Designing an antibody against a UPF0033 domain protein

The target is a UPF0033 domain-containing protein from Sulfolobaceae, possibly a single domain of it. Its site spans a helix, several strands and the neighboring loops. The binder is an antibody Fv, numbered sequentially along each chain. Every structure and binding effect described here is computed rather than measured.

Target sequence: MKIVVDLIGLCCSVPQMIVYSKLKKMKDTDLLEIIVEKNSSQDRDVINVIQHFNVYVETEFLDDKVIYRVRKMT

Starting antibody: VH: QVQLVESGGGVVQPGRSLRLSCAASGFTFSKYDLHWVRQTTGKGLEWVAIISRHGAKTYYADSVKGRLTISRDNSKNTLYLQMNSLRVEDTALYYCARSNSKIGGSRNVFDIWGQGTMVTVSS VL: DIQMTQSPSTLSASVGDRVTITCRASQSIINILAWYQQKPGKAPNLLIYKASTLQSGVPSRFSGSGSGTEFTLTISSLQPDDFATYYCQQHLSEATFGQGTRVEIK

Modelled complex:
Amino acid sequence: MKIVVDLIGLCCSVPQMIVYSKLKKMKDTDLLEIIVEKNSSQDRDVINVIQHFNVYVETEFLDDKVIYRVRKMT
Amino acid sequence: QVQLVESGGGVVQPGRSLRLSCAASGFTFSKYDLHWVRQTTGKGLEWVAIISRHGAKTYYADSVKGRLTISRDNSKNTLYLQMNSLRVEDTALYYCARSNSKIGGSRNVFDIWGQGTMVTVSS
Amino acid sequence: DIQMTQSPSTLSASVGDRVTITCRASQSIINILAWYQQKPGKAPNLLIYKASTLQSGVPSRFSGSGSGTEFTLTISSLQPDDFATYYCQQHLSEATFGQGTRVEIK
Repeated sequence: MKIVVDLIGLCCSVPQMIVYSKLKKMKDTDLLEIIVEKNSSQDRDVINVIQHFNVYVETEFLDDKVIYRVRKMT
Repeated sequence: QVQLVESGGGVVQPGRSLRLSCAASGFTFSKYDLHWVRQTTGKGLEWVAIISRHGAKTYYADSVKGRLTISRDNSKNTLYLQMNSLRVEDTALYYCARSNSKIGGSRNVFDIWGQGTMVTVSS
Repeated sequence: DIQMTQSPSTLSASVGDRVTITCRASQSIINILAWYQQKPGKAPNLLIYKASTLQSGVPSRFSGSGSGTEFTLTISSLQPDDFATYYCQQHLSEATFGQGTRVEIK
């Protein structure tokens, strides 16, 4: 279903490890909503993880954060 | 010689339907996600739709949702675009395109393109 | 959605010139940008993806750089085969393209 992953305030390798785990466990009909700090190393690191999976991505840009809406391409 | 060849374009009146085909050769069709992309002089290049390699998932640009339907037949190495309720603004050169196989995610780069088929919607 | 703006719209150049084309994204796309070359009557050809990675078979005179919202395509020494229209494209989400830059003979 809809799974919200709020990474605001998390640092270092933790955000990318969480995202990797969620993407690995993602079910066919899940929507994964990933929230990151805009224009941060967190943003870059998370998107690099997402790019290794065959998924469909939509984006929403807010003032201080980005929301990546990820669906499977299975 | 990896190749995509579009067909089925033509001149039609608004409100009518048209079905585009894209024949693939030179690669394992069922291992690739495929796209339709269209081009006009006014709006340039515009992504239209994607279908997953086994046909289970489809996603569309907002401008075409509910009117255009992407499909594929992996036994015939063919991609389709069913175009219903056509509008003048759908007039474009329609390309089929292959996603880069090394990069996941939705709208990947397009490493193979067909030469396009022209759709003209006018009264 | 993410708007892509290219400059210049048209560029006149001679064989041997160094050519630089700029692409700007309305939001940060990190480095998730591709460049295409299109000649009249033909489909686009992929040149570069992830801002700076050359597609197999593309001559080394092509290079890309940039991150965030500002990107450049550089042709170090323009050849006769390079007179074409160039498009940038973000591939972070649903593809959006720049309006194109036409490189023509001076």

Each mutant is made from, and compared with, the best design so far, called the template.

1. What happens to predicted affinity when heavy-chain Tyr59→Ile is introduced in CDR-H2? It holds steady, and the template stays. Tyrosine rests against target Tyr56, Arg71 and Met73 and hydrogen-bonds to the Lys72 backbone. The smaller isoleucine keeps only Tyr56, but heavy-chain Lys57 takes over the backbone bond, which may compensate.

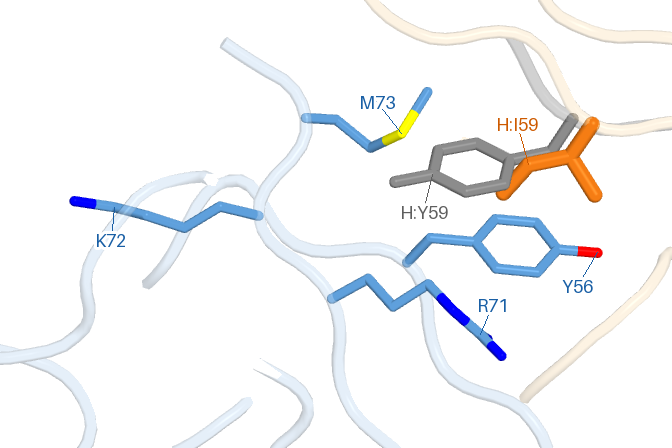
Heavy-chain Tyr59→Ile by target Tyr56, Arg71, Lys72 and Met73, with the old side chain gray, the new one orange and the target's residues blue. Each close-up shows one of several predicted models, with close polar atoms joined by dashes; the text follows the consensus of the predictions, so the two can differ.

2. With heavy-chain Asp33→Ala and Ser52→Gly plus light-chain Ser28→Asp, does the binder become less sticky? Yes, far less, by prediction. Alanine in CDR-H1 cannot make the aspartate's hydrogen bond to target Asn54, and glycine gives up most of the contact with target Met73. Light-chain position 28 stays peripheral, though neighboring Gln27 loses its bond to target Lys38. The blame cannot be assigned to one replacement.

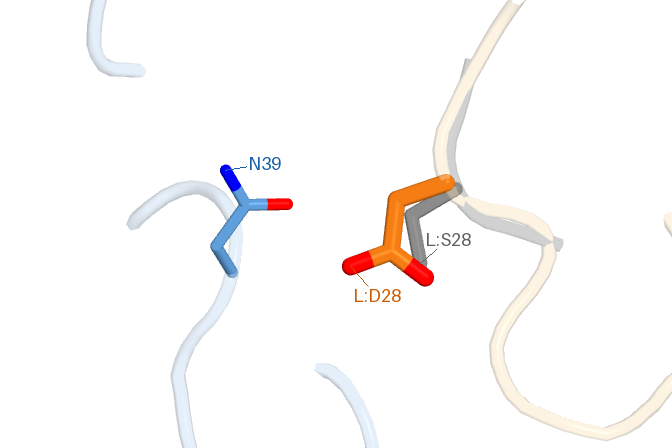
Light-chain Ser28→Asp near target Asn39.

3. Would heavy-chain Asp33→Glu and Ser101→Thr with light-chain Ser93→Gly hurt binding? Yes, they are predicted to hurt badly, and no reliable complex emerges. Of the original residues, only Asp33 has a firm contact, with target Asn54. A longer acid might misplace that bond, but either CDR3 replacement could also disturb its loop.

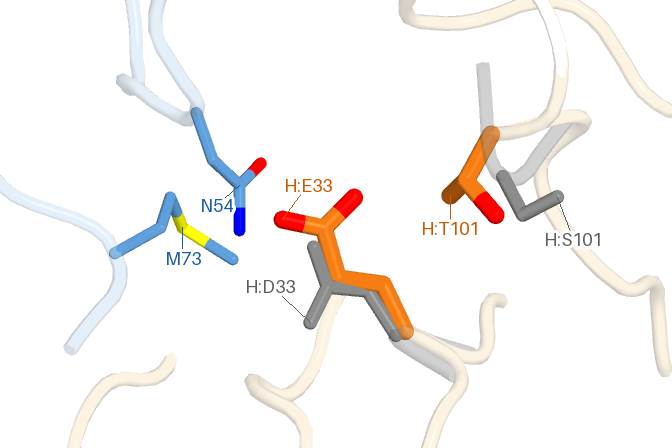
Heavy-chain Asp33→Glu and Ser101→Thr, overlaid on the earlier design's pose, with target Asn54 and Met73.

4. What does heavy-chain Ser52→Gly do to affinity on its own? Predicted affinity rises, and this mutant becomes the template. Glycine only grazes target Met73, where serine packed, but heavy-chain Lys57 now lies against target Asp28 and Thr74. Removing the side chain may let CDR-H2 settle closer. Mutant 2 therefore probably suffered from its other replacements, or from the combination.

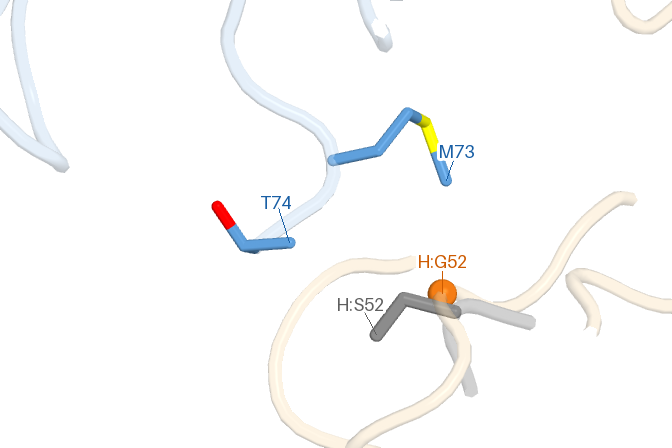
Heavy-chain Ser52→Gly beside target Met73 and Thr74.

5. Is the heavy-chain Arg53→Tyr mutant less sticky toward the target? Yes, much less in the model. Both side chains merely brush target Asn54, and the one contact lost is elsewhere, between light-chain Ser93 and target Glu58. The contacts do not explain so large a drop.

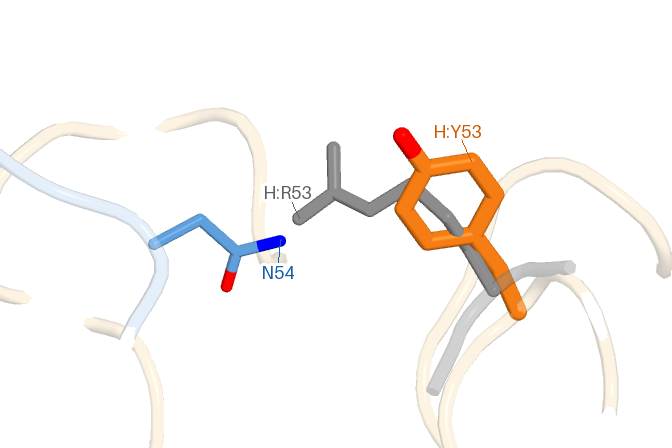
Heavy-chain Arg53→Tyr near target Asn54.

6. Would heavy-chain Lys57→Leu with light-chain Ser28→Thr and Ile30→Val weaken the hold? Yes, a severe loss is predicted, with no dependable pose. Lys57 bonds to the backbone of target Asp28 and lies along Met73 and Thr74, and leucine has no amine to make that bond. Valine shortens a side chain that packs on the target helix at Asp43, Arg44 and Ile47. Either loss could matter, while light-chain Ser28 has little contact to lose.

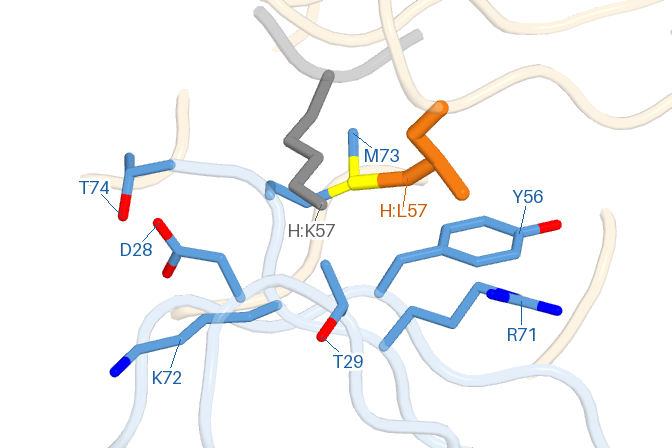
Heavy-chain Lys57→Leu with target Asp28, Thr29, Tyr56, Arg71, Lys72, Met73 and Thr74.

7. What happens to affinity with heavy-chain Arg107→Gly in CDR-H3? Predicted affinity falls steeply, and the binder has no trustworthy placement. In the template, arginine packs against target Val55 and hydrogen-bonds to its backbone. Glycine removes the side chain and may also loosen the loop.

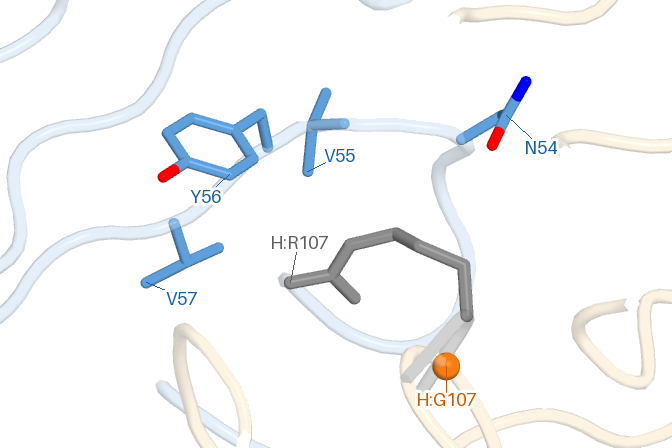
Heavy-chain Arg107→Gly, overlaid on the earlier design's pose, with target Asn54, Val55, Tyr56 and Val57.

8. With heavy-chain Arg107→Thr, does the binder become less sticky? Yes, the prediction is far worse, again without a convincing pose. Threonine is less flexible than glycine and can donate a hydrogen bond, yet that is not enough. Both results suggest that arginine's reach toward target Val55, or its charge, matters.

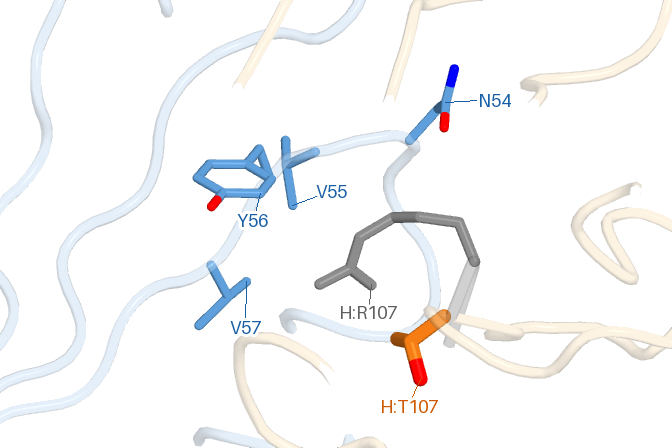
Heavy-chain Arg107→Thr, overlaid on the earlier design's pose, with target Asn54, Val55, Tyr56 and Val57.

9. Would heavy-chain Tyr59→Met hurt binding? No, little effect is expected, and the template is kept. Like isoleucine, methionine retains target Tyr56 and lets go of Arg71 and Met73, while heavy-chain Lys57 picks up the bond to the target's Lys72 backbone. Nonpolar contact with target Tyr56 seems sufficient here.

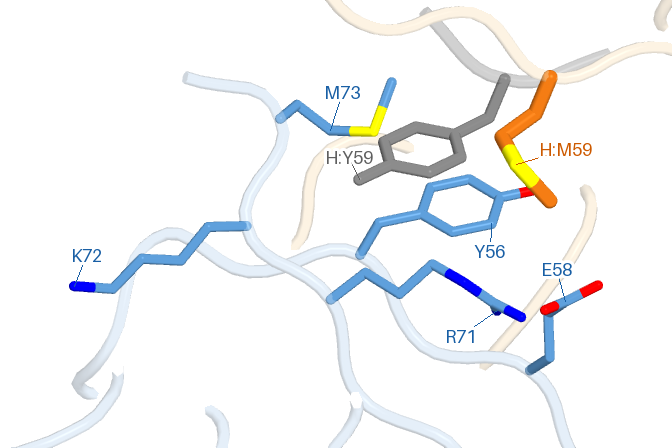
Heavy-chain Tyr59→Met with target Tyr56, Glu58, Arg71, Lys72 and Met73.

10. How does affinity respond to light-chain Glu94→Arg in CDR-L3? Predicted affinity rises, and the replacement joins heavy-chain Gly52 in the template. The glutamate sits close to target Glu58, acid against acid. Arginine forms a salt bridge there, and its backbone bonds to that of target Val57. Turning repulsion into attraction is the likely reason for the gain.

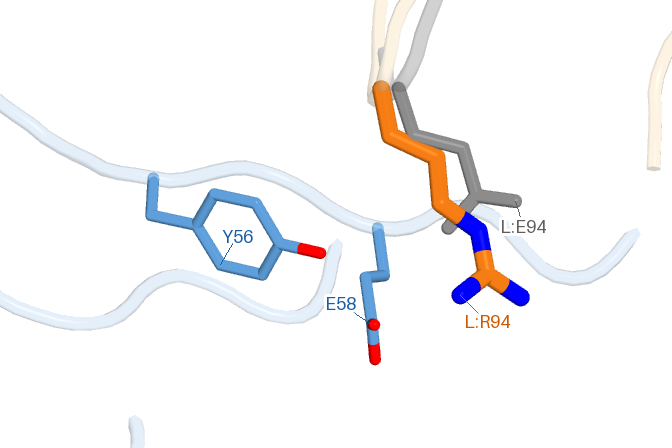
Light-chain Glu94→Arg beside target Tyr56 and Glu58.

11. Do heavy-chain Lys57→Pro, Tyr59→Trp and Ser101→Gly make the binder less sticky? Yes, it is modelled as less sticky. Proline keeps target Met73 but loses Asp28 and Thr74. Tryptophan covers target Tyr56 and Arg71 without the bond to Lys72, which proline cannot take over as lysine did. Glycine drops the bond that serine makes to target Asn54 in this template. All three shed hydrogen bonds, so the cost may be shared.

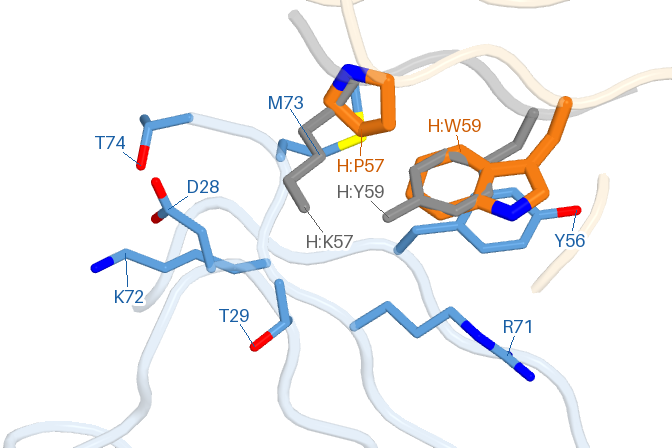
Heavy-chain Tyr59→Trp and Lys57→Pro with target Asp28, Thr29, Tyr56, Arg71, Lys72, Met73 and Thr74.

12. Would heavy-chain Asp33→Trp and Tyr59→Ile with light-chain Ile32→Leu hurt binding? No, they are predicted to help, and all three enter the template. Tryptophan trades one hydrogen bond to target Asn54 for broad packing on Asn54, Val55, Tyr56 and Met73. Isoleucine touches target Tyr56 and Met73, and leucine preserves the contact with target Gln51. Heavy-chain residues 53 to 55 also gain backbone bonds to target Met73 and Thr74. The large ring on a partly nonpolar patch is a plausible cause, but it is never tested alone.

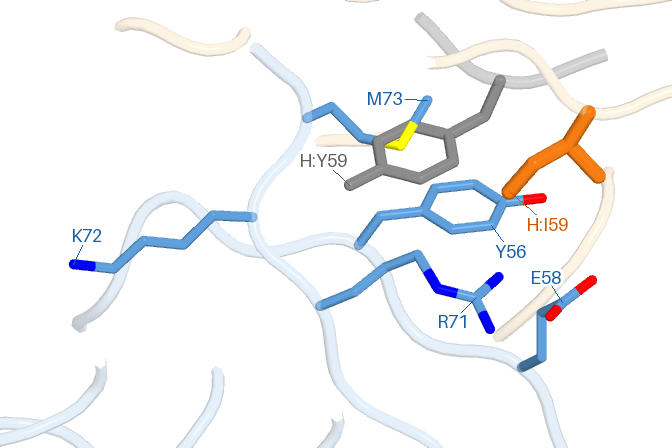
Heavy-chain Tyr59→Ile with target Tyr56, Glu58, Arg71, Lys72 and Met73.

13. What happens to affinity with heavy-chain Gly55→Ile, Lys57→Arg and Gly105→Ile? Predicted affinity falls. Heavy-chain residues 54 to 56 lose their backbone bonds to target Thr74, perhaps because the turn needs glycine. Arginine gives up lysine's bonds to target Asp28 and Lys72 and brings its positive charge near target Arg71. Ile105 swaps a hydrogen bond to target Gln51 for packing on Gln51 and Val57. These effects cannot be separated.

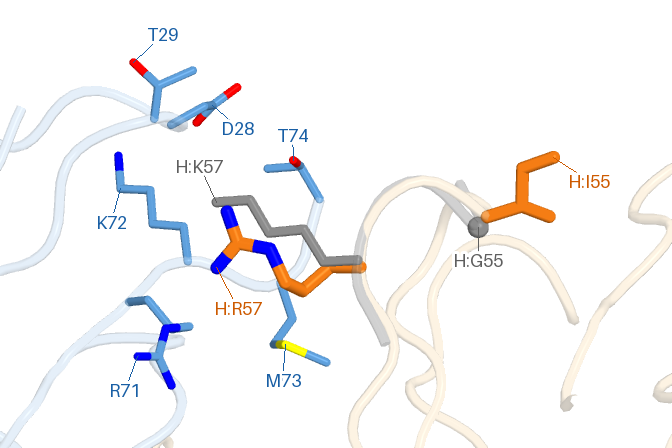
Heavy-chain Lys57→Arg and Gly55→Ile with target Asp28, Thr29, Arg71, Lys72, Met73 and Thr74.

14. With heavy-chain Arg53→His plus light-chain Gln27→Leu and Ser93→Thr, is the binder less sticky? Yes, according to the prediction. Histidine keeps the backbone pairing with target Met73 and adds a bond. Leucine still packs on target Phe61 but cannot bond to Lys38. Threonine shifts serine's hydrogen bonds from target Thr59 to Val57 and Glu58. The light-chain losses may count, although the other replacement of heavy-chain Arg53 also fared poorly.

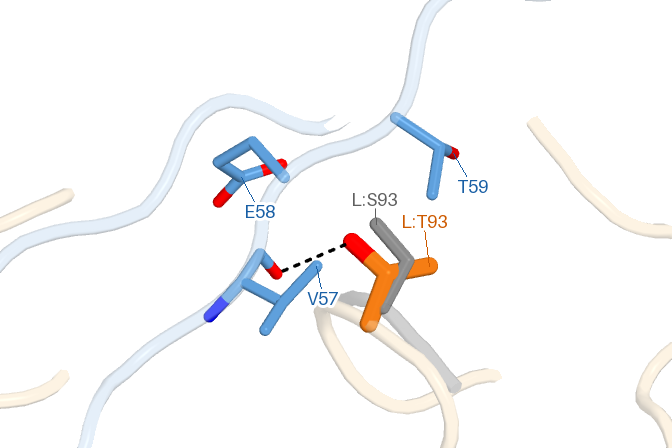
Light-chain Ser93→Thr along target Val57, Glu58 and Thr59.

15. Would heavy-chain Asn108→Leu hurt binding? No, it is expected to make no real difference, and is not kept. Both side chains are similar in size and rest on target Tyr56, so polarity seems unimportant here. Light-chain Ser93 trades its contacts with target Thr59 for packing on Glu58, at no evident net cost.

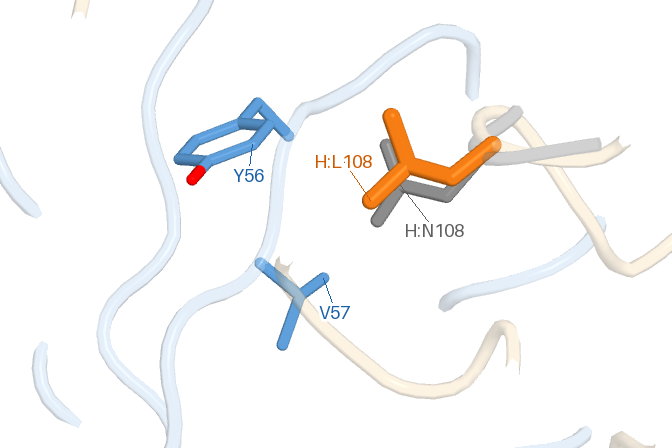
Heavy-chain Asn108→Leu beside target Tyr56 and Val57.

16. What does heavy-chain Ile51→Asn do to affinity? Predicted affinity holds steady, so the template stands. Isoleucine scarcely reaches target Met73, and asparagine makes no lasting contact, as expected for a position at the margin. A new bond from heavy-chain Trp33 to the target's Met73 backbone brings no clear gain.

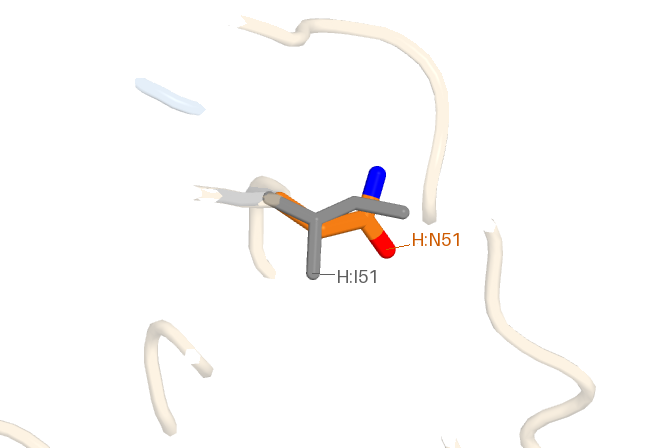
Heavy-chain Ile51→Asn, with no target residue close enough to be drawn.

The best design is mutant 12, carrying heavy-chain Asp33→Trp, Ser52→Gly and Tyr59→Ile and light-chain Ile32→Leu and Glu94→Arg. It is predicted to bind far better than the starting antibody, with a confidently modelled interface.

Final antibody: VH: QVQLVESGGGVVQPGRSLRLSCAASGFTFSKYWLHWVRQTTGKGLEWVAIIGRHGAKTIYADSVKGRLTISRDNSKNTLYLQMNSLRVEDTALYYCARSNSKIGGSRNVFDIWGQGTMVTVSS VL: DIQMTQSPSTLSASVGDRVTITCRASQSIINLLAWYQQKPGKAPNLLIYKASTLQSGVPSRFSGSGSGTEFTLTISSLQPDDFATYYCQQHLSRATFGQGTRVEIK

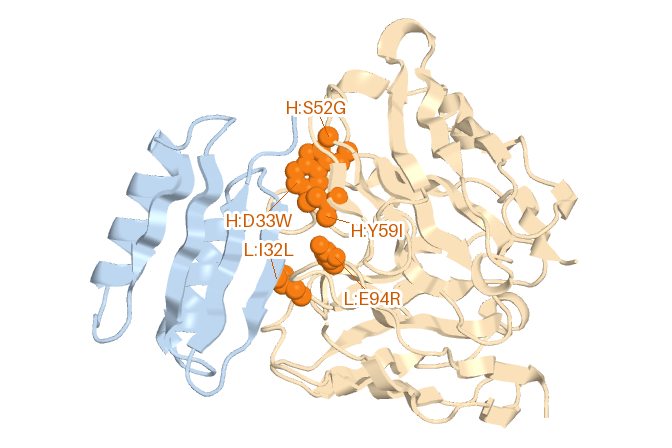
The whole final complex, with the target pale blue, the binder pale orange and side chains that differ from the start as orange spheres.

The predictions favor nonpolar cover over target Tyr56 and Met73, supplied by heavy-chain Trp33, Ile50 and Ile59, with some latitude at heavy-chain positions 59 and 108. They favor glycine at heavy-chain 52, and a CDR-H2 backbone that pairs with target Met73 and Thr74. Target Glu58 is best met by a positive side chain at light-chain 94. Light-chain Ile30 and Leu92 provide aliphatic packing on target Ile47, while light-chain Gln27 and Ser93 bond to target Lys38 and Thr59.

The predictions argue most clearly against an acid facing target Glu58, a small residue in place of heavy-chain Arg107, and tyrosine in place of heavy-chain Arg53. Heavy-chain Lys57 and Gly55 also look worth keeping, although that evidence comes only from combined replacements.